The target is the Rho GTPase-activating protein gacW of Dictyostelium discoideum: VTLTDKAQINASTIELPPLVSRSIDLLMEQGISSVGIFRTCASATALKKIKTRFEAGEDIDLKAENVDVDTVAGVLKSYFRELPNPIFPENLHEYFFQAMRQSSNEEIIQSLKDIIDQLSPLECKMIKKLFHLLHLISLEKDVNMMSPENIAICWAPTFFRSFASELLPINSFMIVNYFDIF

The starting binder is a nanobody of 117 residues: QVQLVESGGGLVQPGGSLRLSCAASGFTFSSYAMTWVRQAPGKGPEWIASIQSGGSTNRADSTKGRFTISRDNAKNTLYLQMTSLKPEDTALYYCAKGIEWEHEDYRGPGTQVTVSS

This is the structural model for those sequences.
């Protein structure tokens, strides 16, 4: 077993924070058809209650407790919003802008793969699971009223913080082309 | 100091129209995207529409075709033209600087829209 193989095996065993994995799993099961998911927000009180339990180390069974879809969506977005650095920090933004200037989808996709490869193994695992969810939501836009562009508006400030409005097109592109990029 | 002041709300019958305005000061209005957000009683905020500094727009798919966002950079004013209003459009409508629409520091106090017969 080579060093690369050992690193690959270790990355595959990385466990996501329960808040992230539990929230995404529930939303994949019950959130895909929810009208306005991520565009409509739950109450601050509901969000704080669930966040506090996760932060105290509780592995909440969100399904058994019938936690509202918008509350779960808000908790998930709040996790990424509150990271010390955004998942796509400012030092990567120029690479995103360079990707946007490529002339073909193939070149854009390869540039995005290269950016994602710069993230830590945990970050990669989280964004792969998250963008899978966002892609599935976008496929049901006629039911949930959340086109890729609407999803990008609601997530770009959390993903990028700075220059979020300028990065909307590439954010939307990543949601649409999930299977080719991730 | 960023200041945003909304106006144009009121009571309107279903099917009616309103035009909301947001007067901006304390920043270079023409350089920033601007956003309309609404908040219905008992709910959290909901994104409605955004307009880039260059004029391109995004609109919530649920109100697409009924609500149109626009701006007048010479007057530092953002607009929301609402048509075919429904009771479910009843909410406090406020504008926000940029597309960080959930951040309370970058929004105005709002103008009430009530759609009722």
């Amino acid at each position: 077993v080579t060093l690369t193989d050992k690193a690959q095996i270790n990355a595959s065993t990385i466990e996501l924070p329960p808040l992230v994995s539990r929230s995404i799993d529930l939303l994949m099961e019950q959130g895909i058809s929810s009208v306005g998911i991520f565009r409509t927000c739950a109450s601050a009180t509901a969000l704080k209650k669930i966040k506090t339990r996760f932060e105290a180390g509780e592995d909440i069974d969100l399904k058994a407790e019938n936690v509202d879809v918008d509350t779960v969506a808000g908790v998930l977005k709040s996790y990424f919003r509150e990271l010390p650095n955004p998942i796509f920090p400012e030092n990567l933004h120029e690479y995103f802008f360079q990707a946007m200037r490529q002339s073909s989808n193939e070149e854009i996709i390869q540039s995005l793969k290269d950016i994602i490869d710069q993230l830590s193994p945990l970050e990669c695992k989280m964004i792969k699971k998250l963008f899978h969810l966002l892609h599935l939501i976008s496929l049901e836009k006629d039911v949930n009223m959340m086109s890729p562009e609407n999803i990008a508006i609601c997530w770009a400030p959390t993903f990028f913080r700075s220059f979020a409005s300028e990065l909307l097109p590439i954010n939307s592109f990543m949601i649409v082309n999930y299977f080719d990029i991730f | 100091q960023v200041q945003l002041v909304e106006s144009g709300g009121g009571l309107v019958q279903p099917g009616g129209s309103l035009r909301l305005s947001c007067a901006a000061s304390g920043f270079t209005f023409s350089s920033y995207a601007m956003t309309w957000v609404r908040q219905a009683p008992g709910k959290g905020p909901e994104w409605i529409a955004s307009i880039q500094s260059g004029g391109s727009t995004n609109r919530a798919d649920s109100t697409k075709g009924r609500f149109t966002i626009s701006r007048d950079n010479a007057k530092n004013t953002l607009y929301l033209q609402m048509t075919s209003l429904k009771p479910e459009d009843t909410a406090l409508y406020y504008c926000a600087k940029g597309i960080e629409w959930e951040h309370e520091d970058y929004r105005g106090p709002g103008t009430q829209v009530t759609v009722s017969s």

The site on gacW combines loops, notably Arg39 to Cys41 and Met145 to Ser147, with helical residues including Lys77, Arg81, Asn150, Ile153, Cys154, Pro157, Ser165 and Leu168. The nanobody meets the loops largely through its framework, while CDR2 and CDR3 reach the helices. Numbering runs sequentially along each chain, without an antibody scheme. All structures here are computer models, and all effects on binding are predicted from them, not measured.

Each design is built on the best one so far, called the reference, and compared with it.

## Design 1: Trp101Val

Trp101 in the binder's CDR3 rests against target Arg39, Cys41 and Cys154. Trp101Val, applied to the starting nanobody, is predicted to yield a far looser binder. The variant has no reliable modelled placement on gacW, possibly because a small, branched valine cannot fill the space of the indole ring. Trp101 stays.

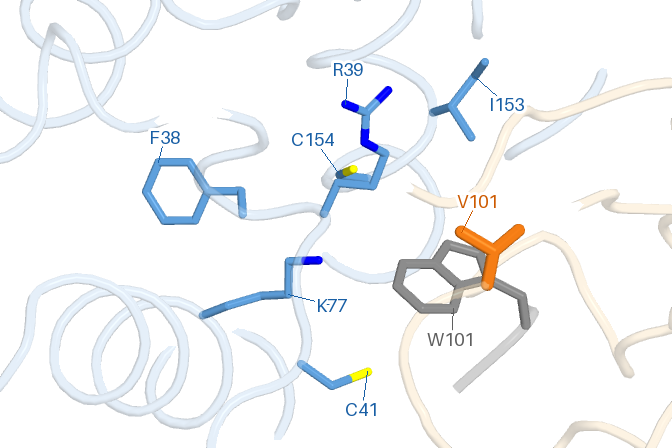
Trp101Val, with the old side chain in gray, the new one in orange, and target residues including Arg39, Cys41 and Cys154 in blue. Each close-up shows one of several predicted models, with close polar atoms joined by dashes; a bond that most other predictions lack is treated as absent in the text.

## Design 2: His103Phe

His103, also in CDR3, has no consistent contact with gacW. Next to the reference, the His103Phe variant is predicted to bind about equally well. The phenyl ring lies against target Arg81, but that contact alone apparently adds little, and the change is not kept.

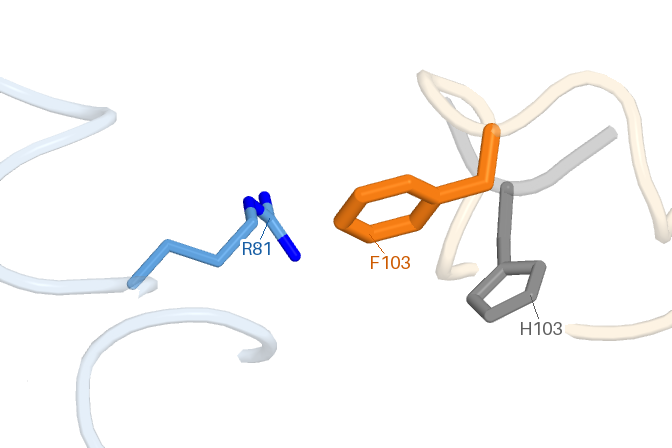
His103Phe beside target Arg81.

## Design 3: Ile99Leu + Trp101Tyr

Two CDR3 residues change together. Ile99 touches target Pro157, Ala164, Ser165 and Leu168, while Trp101 touches target Arg39, Cys41 and Cys154. In terms of predicted binding, Ile99Leu + Trp101Tyr is a large step backward. The modelled complex is too uncertain to interpret, and this design alone cannot divide the blame between the changes. Neither is kept.

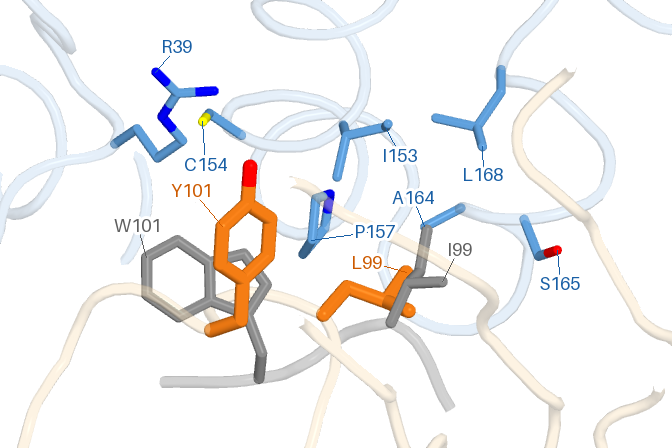
Ile99Leu + Trp101Tyr among target residues including Arg39, Cys154, Pro157 and Leu168.

## Design 4: His103Tyr

The binder's His103, still without a steady partner, now becomes tyrosine. The binder with His103Tyr is expected to bind slightly more avidly than the reference, and takes its place. Like phenylalanine, tyrosine leans on target Arg81. Its hydroxyl may suit the polar surroundings of an arginine a little better, though the contacts do not explain the difference.

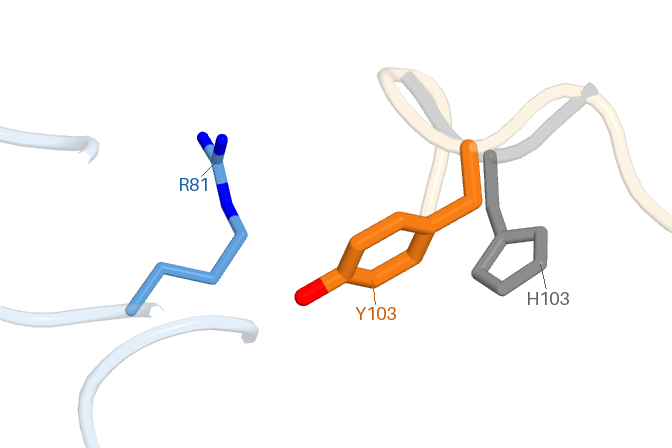
His103Tyr beside target Arg81.

## Design 5: Trp101Tyr

Tyrosine again replaces the binder tryptophan that meets target Arg39, Cys41 and Cys154, this time with Ile99 intact. Trp101Tyr yields a far looser binder in the prediction, with no dependable docking arrangement. This change could therefore account for design 3 by itself, leaving the effect of Ile99Leu unknown. A single aromatic ring seems a poor substitute for the larger indole, and Trp101 remains.

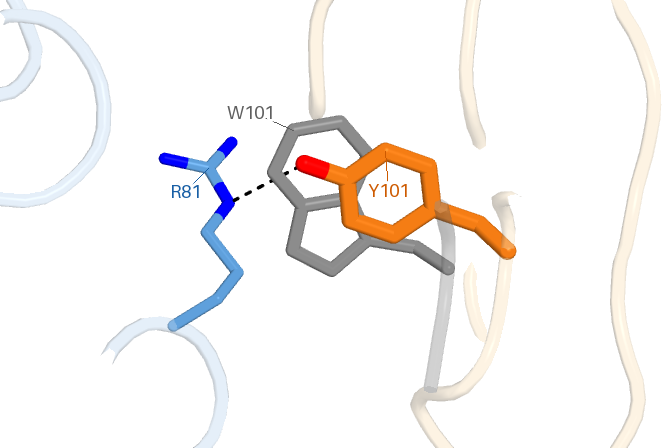
Trp101Tyr with target Arg81, the old binder overlaid on the new pose.

## Design 6: Asn58Gln

Asn58 in the binder's CDR2 sits against target Ile153. The Asn58Gln variant is computed to bind about as well as the reference. The longer amide only grazes target Ile153 and Leu168. Elsewhere, binder Trp47, Trp101 and Glu102 lose their packing with target Asn150, Arg39 and Cys41, respectively. Extra reach alone seems to offer nothing, and the reference stands.

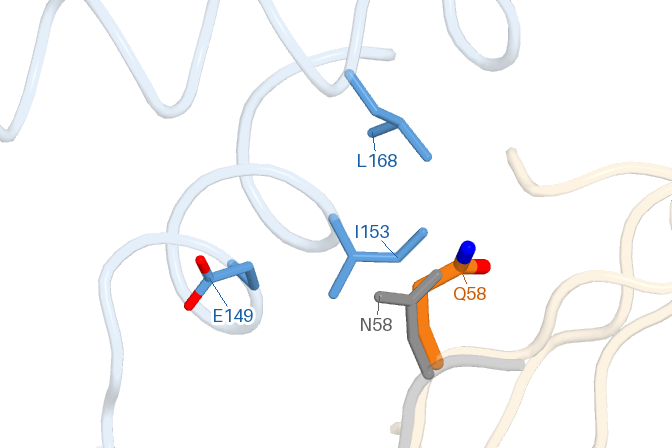
Asn58Gln near target Glu149, Ile153 and Leu168.

## Design 7: Tyr103Asp

The binder's Tyr103 lies against target Arg81, and Tyr103Asp exchanges its ring for a negative charge. For predicted binding, this is a step backward. Aspartate finds no lasting contact, and neighbouring binder Glu102 stops packing against target Lys77. Opposite charges pair well only when geometry allows, and this side chain is probably too short or badly aimed. Tyr103 is retained.

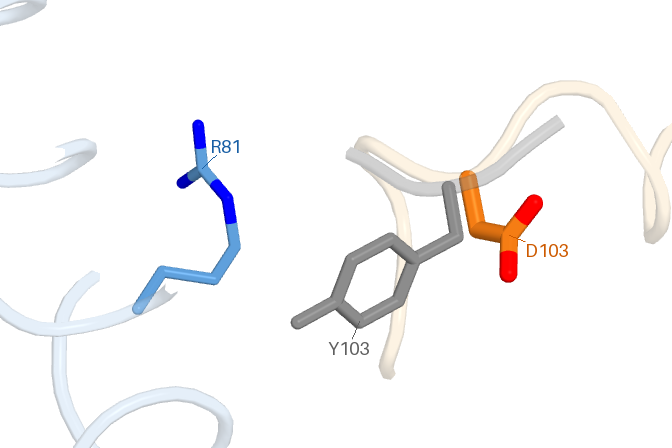
Tyr103Asp beside target Arg81.

## Design 8: Asn58His

Asn58His puts a ring where the binder's asparagine touches target Ile153. This variant is expected to bind more avidly than the reference, and is carried forward. His58 packs against target Glu149, Ile153 and Leu168 and hydrogen-bonds to Glu149, while binder Gln52 gains a hydrogen bond to the backbone of target Ser165. A flat ring plausibly covers this partly hydrophobic patch better than either amide.

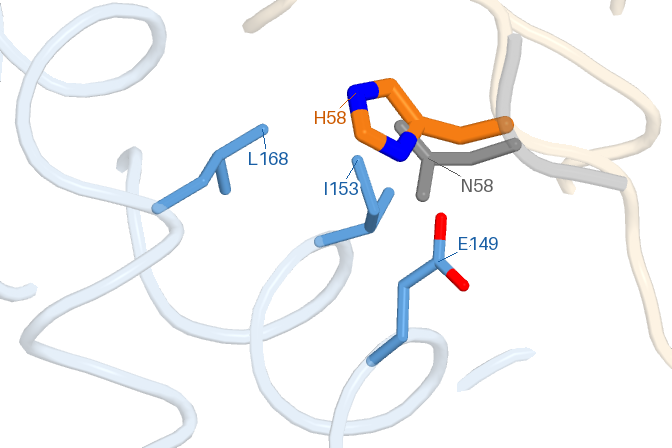
Asn58His near target Glu149, Ile153 and Leu168.

## Design 9: Glu100Asn

Glu100 in CDR3 contacts target Pro157. Glu100Asn, which shortens the side chain and removes its charge, is predicted to yield a much looser binder. No trustworthy pose emerges. The lost charge may matter, although Glu100 shows no salt bridge that would explain so large an effect. The change is dropped.

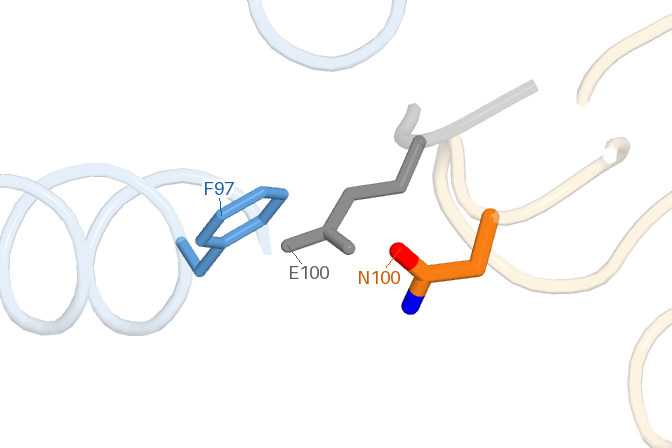
Glu100Asn with target Phe97, the old binder overlaid on the new pose.

## Design 10: Trp101Met

Trp101Met offers a flexible hydrophobic chain in place of the binder's indole against target Arg39, Cys41 and Cys154. Next to the reference, this variant is predicted to bind far worse, and its position on gacW is uncertain. Taken with valine and tyrosine, methionine suggests that the site needs tryptophan's particular size and shape. The reference is unchanged.

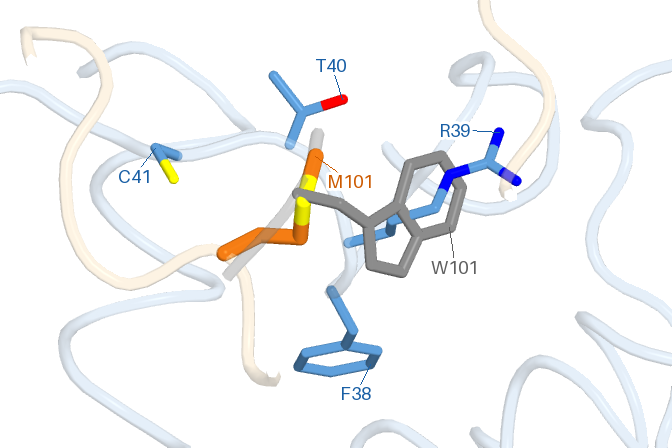
Trp101Met with target Phe38, Arg39, Thr40 and Cys41, the old binder overlaid on the new pose.

## Design 11: Glu100Asp

Glu100Asp shortens the binder residue on target Pro157 by one methylene and preserves its charge. In terms of computed binding, it is an improvement, and becomes the reference. Asp100 still touches Pro157 and adds a salt bridge to target Arg81. The shorter chain probably positions the carboxylate better. Since similarly sized asparagine fares so poorly, length alone is unlikely to explain the gain.

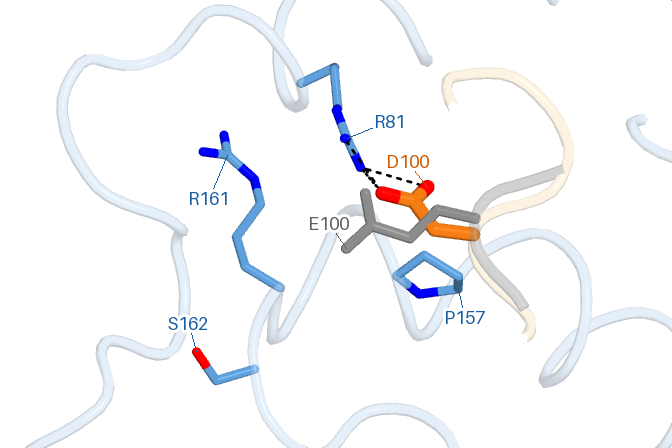
Glu100Asp among target Arg81, Pro157, Arg161 and Ser162.

## Design 12: His58Phe

In the current reference, binder His58 touches target Ile153 and Leu168, without its earlier hydrogen bond to Glu149. The binder with His58Phe is expected to bind about as avidly as the reference. Phenylalanine packs against all three target residues, although binder Trp47 loses contact with target Asn150. The tie suggests that ring packing matters more here than hydrogen bonding. His58 stays.

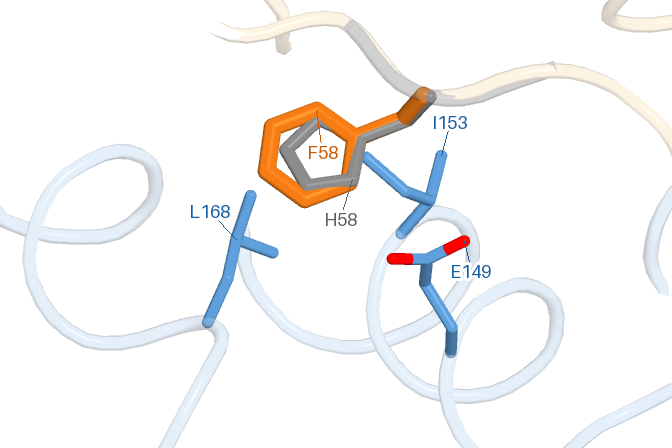
His58Phe near target Glu149, Ile153 and Leu168.

## Design 13: Asp100Thr

The binder's Asp100 pairs with target Arg81 and touches Pro157. Asp100Thr is predicted to yield a far looser binder, for which no convincing complex is found. Neutral threonine cannot form the salt bridge, which again points to a role for the charge. Asp100 is kept.

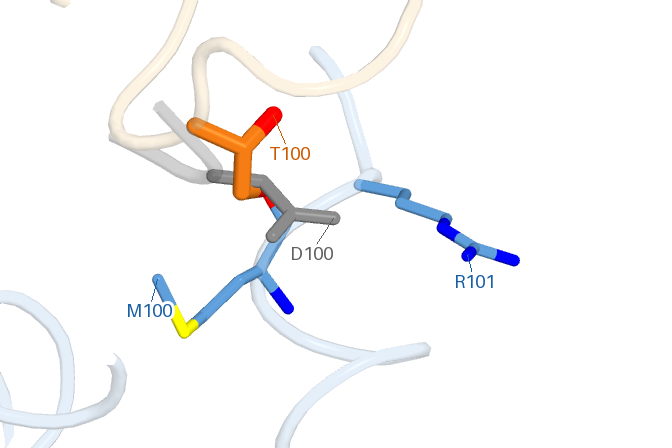
Asp100Thr with target Met100 and Arg101, the old binder overlaid on the new pose.

## Design 14: Gln52Lys

Gln52 in CDR2 hydrogen-bonds to both the backbone and the side chain of target Ser165. Next to the reference, the Gln52Lys variant is modelled to bind far worse, and its contacts cannot be assigned with confidence. An amide both donates and accepts hydrogen bonds, whereas lysine only donates and brings extra length and a positive charge. Any of these differences could be responsible. Gln52 remains.

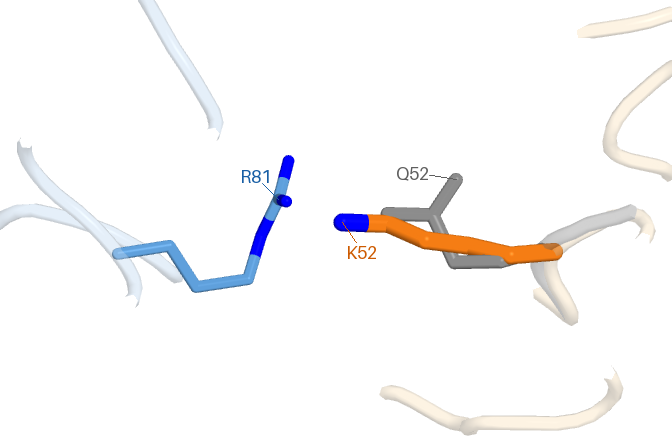
Gln52Lys with target Arg81, the old binder overlaid on the new pose.

## Design 15: Asp100Gln

Asp100Gln puts a longer, neutral amide in place of the binder carboxylate that meets target Arg81 and Pro157. In predicted binding, it is a large step backward, and is not kept. Gln100 retains the Pro157 contact and hydrogen-bonds to the backbone of target Arg161, but the salt bridge is gone. Binder Tyr103 gains packing with target Lys77, while binder Asp61 loses packing with target Asn150. The new contacts apparently cannot replace the charge pair.

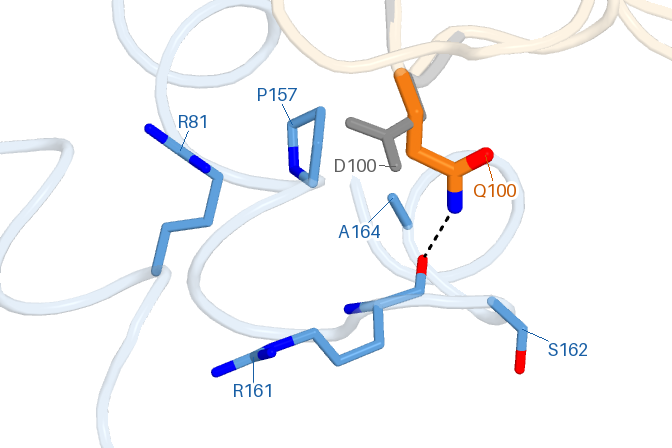
Asp100Gln among target Arg81, Pro157, Arg161, Ser162 and Ala164.

## What gacW wants from a binder

The best of the series is design 11, which carries Asn58His + Glu100Asp + His103Tyr and is predicted to bind far better than the starting nanobody: QVQLVESGGGLVQPGGSLRLSCAASGFTFSSYAMTWVRQAPGKGPEWIASIQSGGSTHRADSTKGRFTISRDNAKNTLYLQMTSLKPEDTALYYCAKGIDWEYEDYRGPGTQVTVSS

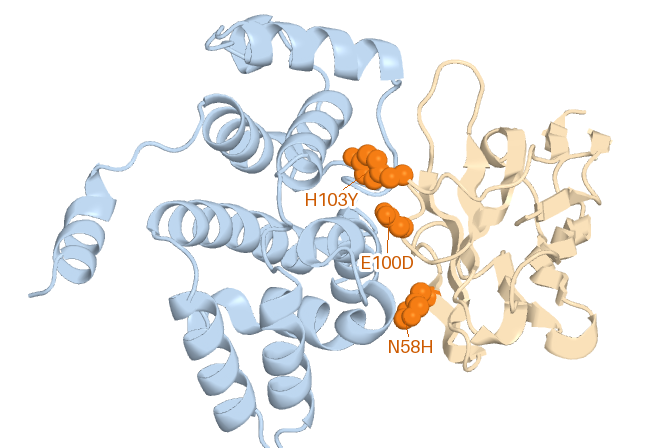
The whole final complex, with gacW in pale blue, the binder in pale orange, and the side chains that differ from the start as orange spheres.

In this confidently modelled interface, the backbone of binder Gly44, Pro45 and Trp47 hydrogen-bonds to the target's Arg39 to Cys41 loop. Binder Glu46 forms a salt bridge with target Arg39, Asp61 hydrogen-bonds to target Ser147 and Asn150, Ile99 covers the patch around target Pro157 and Leu168, and Glu102 pairs with target Lys77. None of these is changed on its own, so their importance is inferred from contacts only.

In CDR3, the predictions favor tryptophan at 101 against target Cys41 and Cys154, and an acid at 100, preferably aspartate, to pair with target Arg81. Tyrosine at 103 adds a slight advantage beside the same arginine. In CDR2, they favor a ring at 58, either histidine or phenylalanine, over target Ile153 and Leu168, and glutamine at 52 facing target Ser165. They argue against smaller side chains at binder position 101, neutral ones at 100, aspartate at 103 and lysine at 52.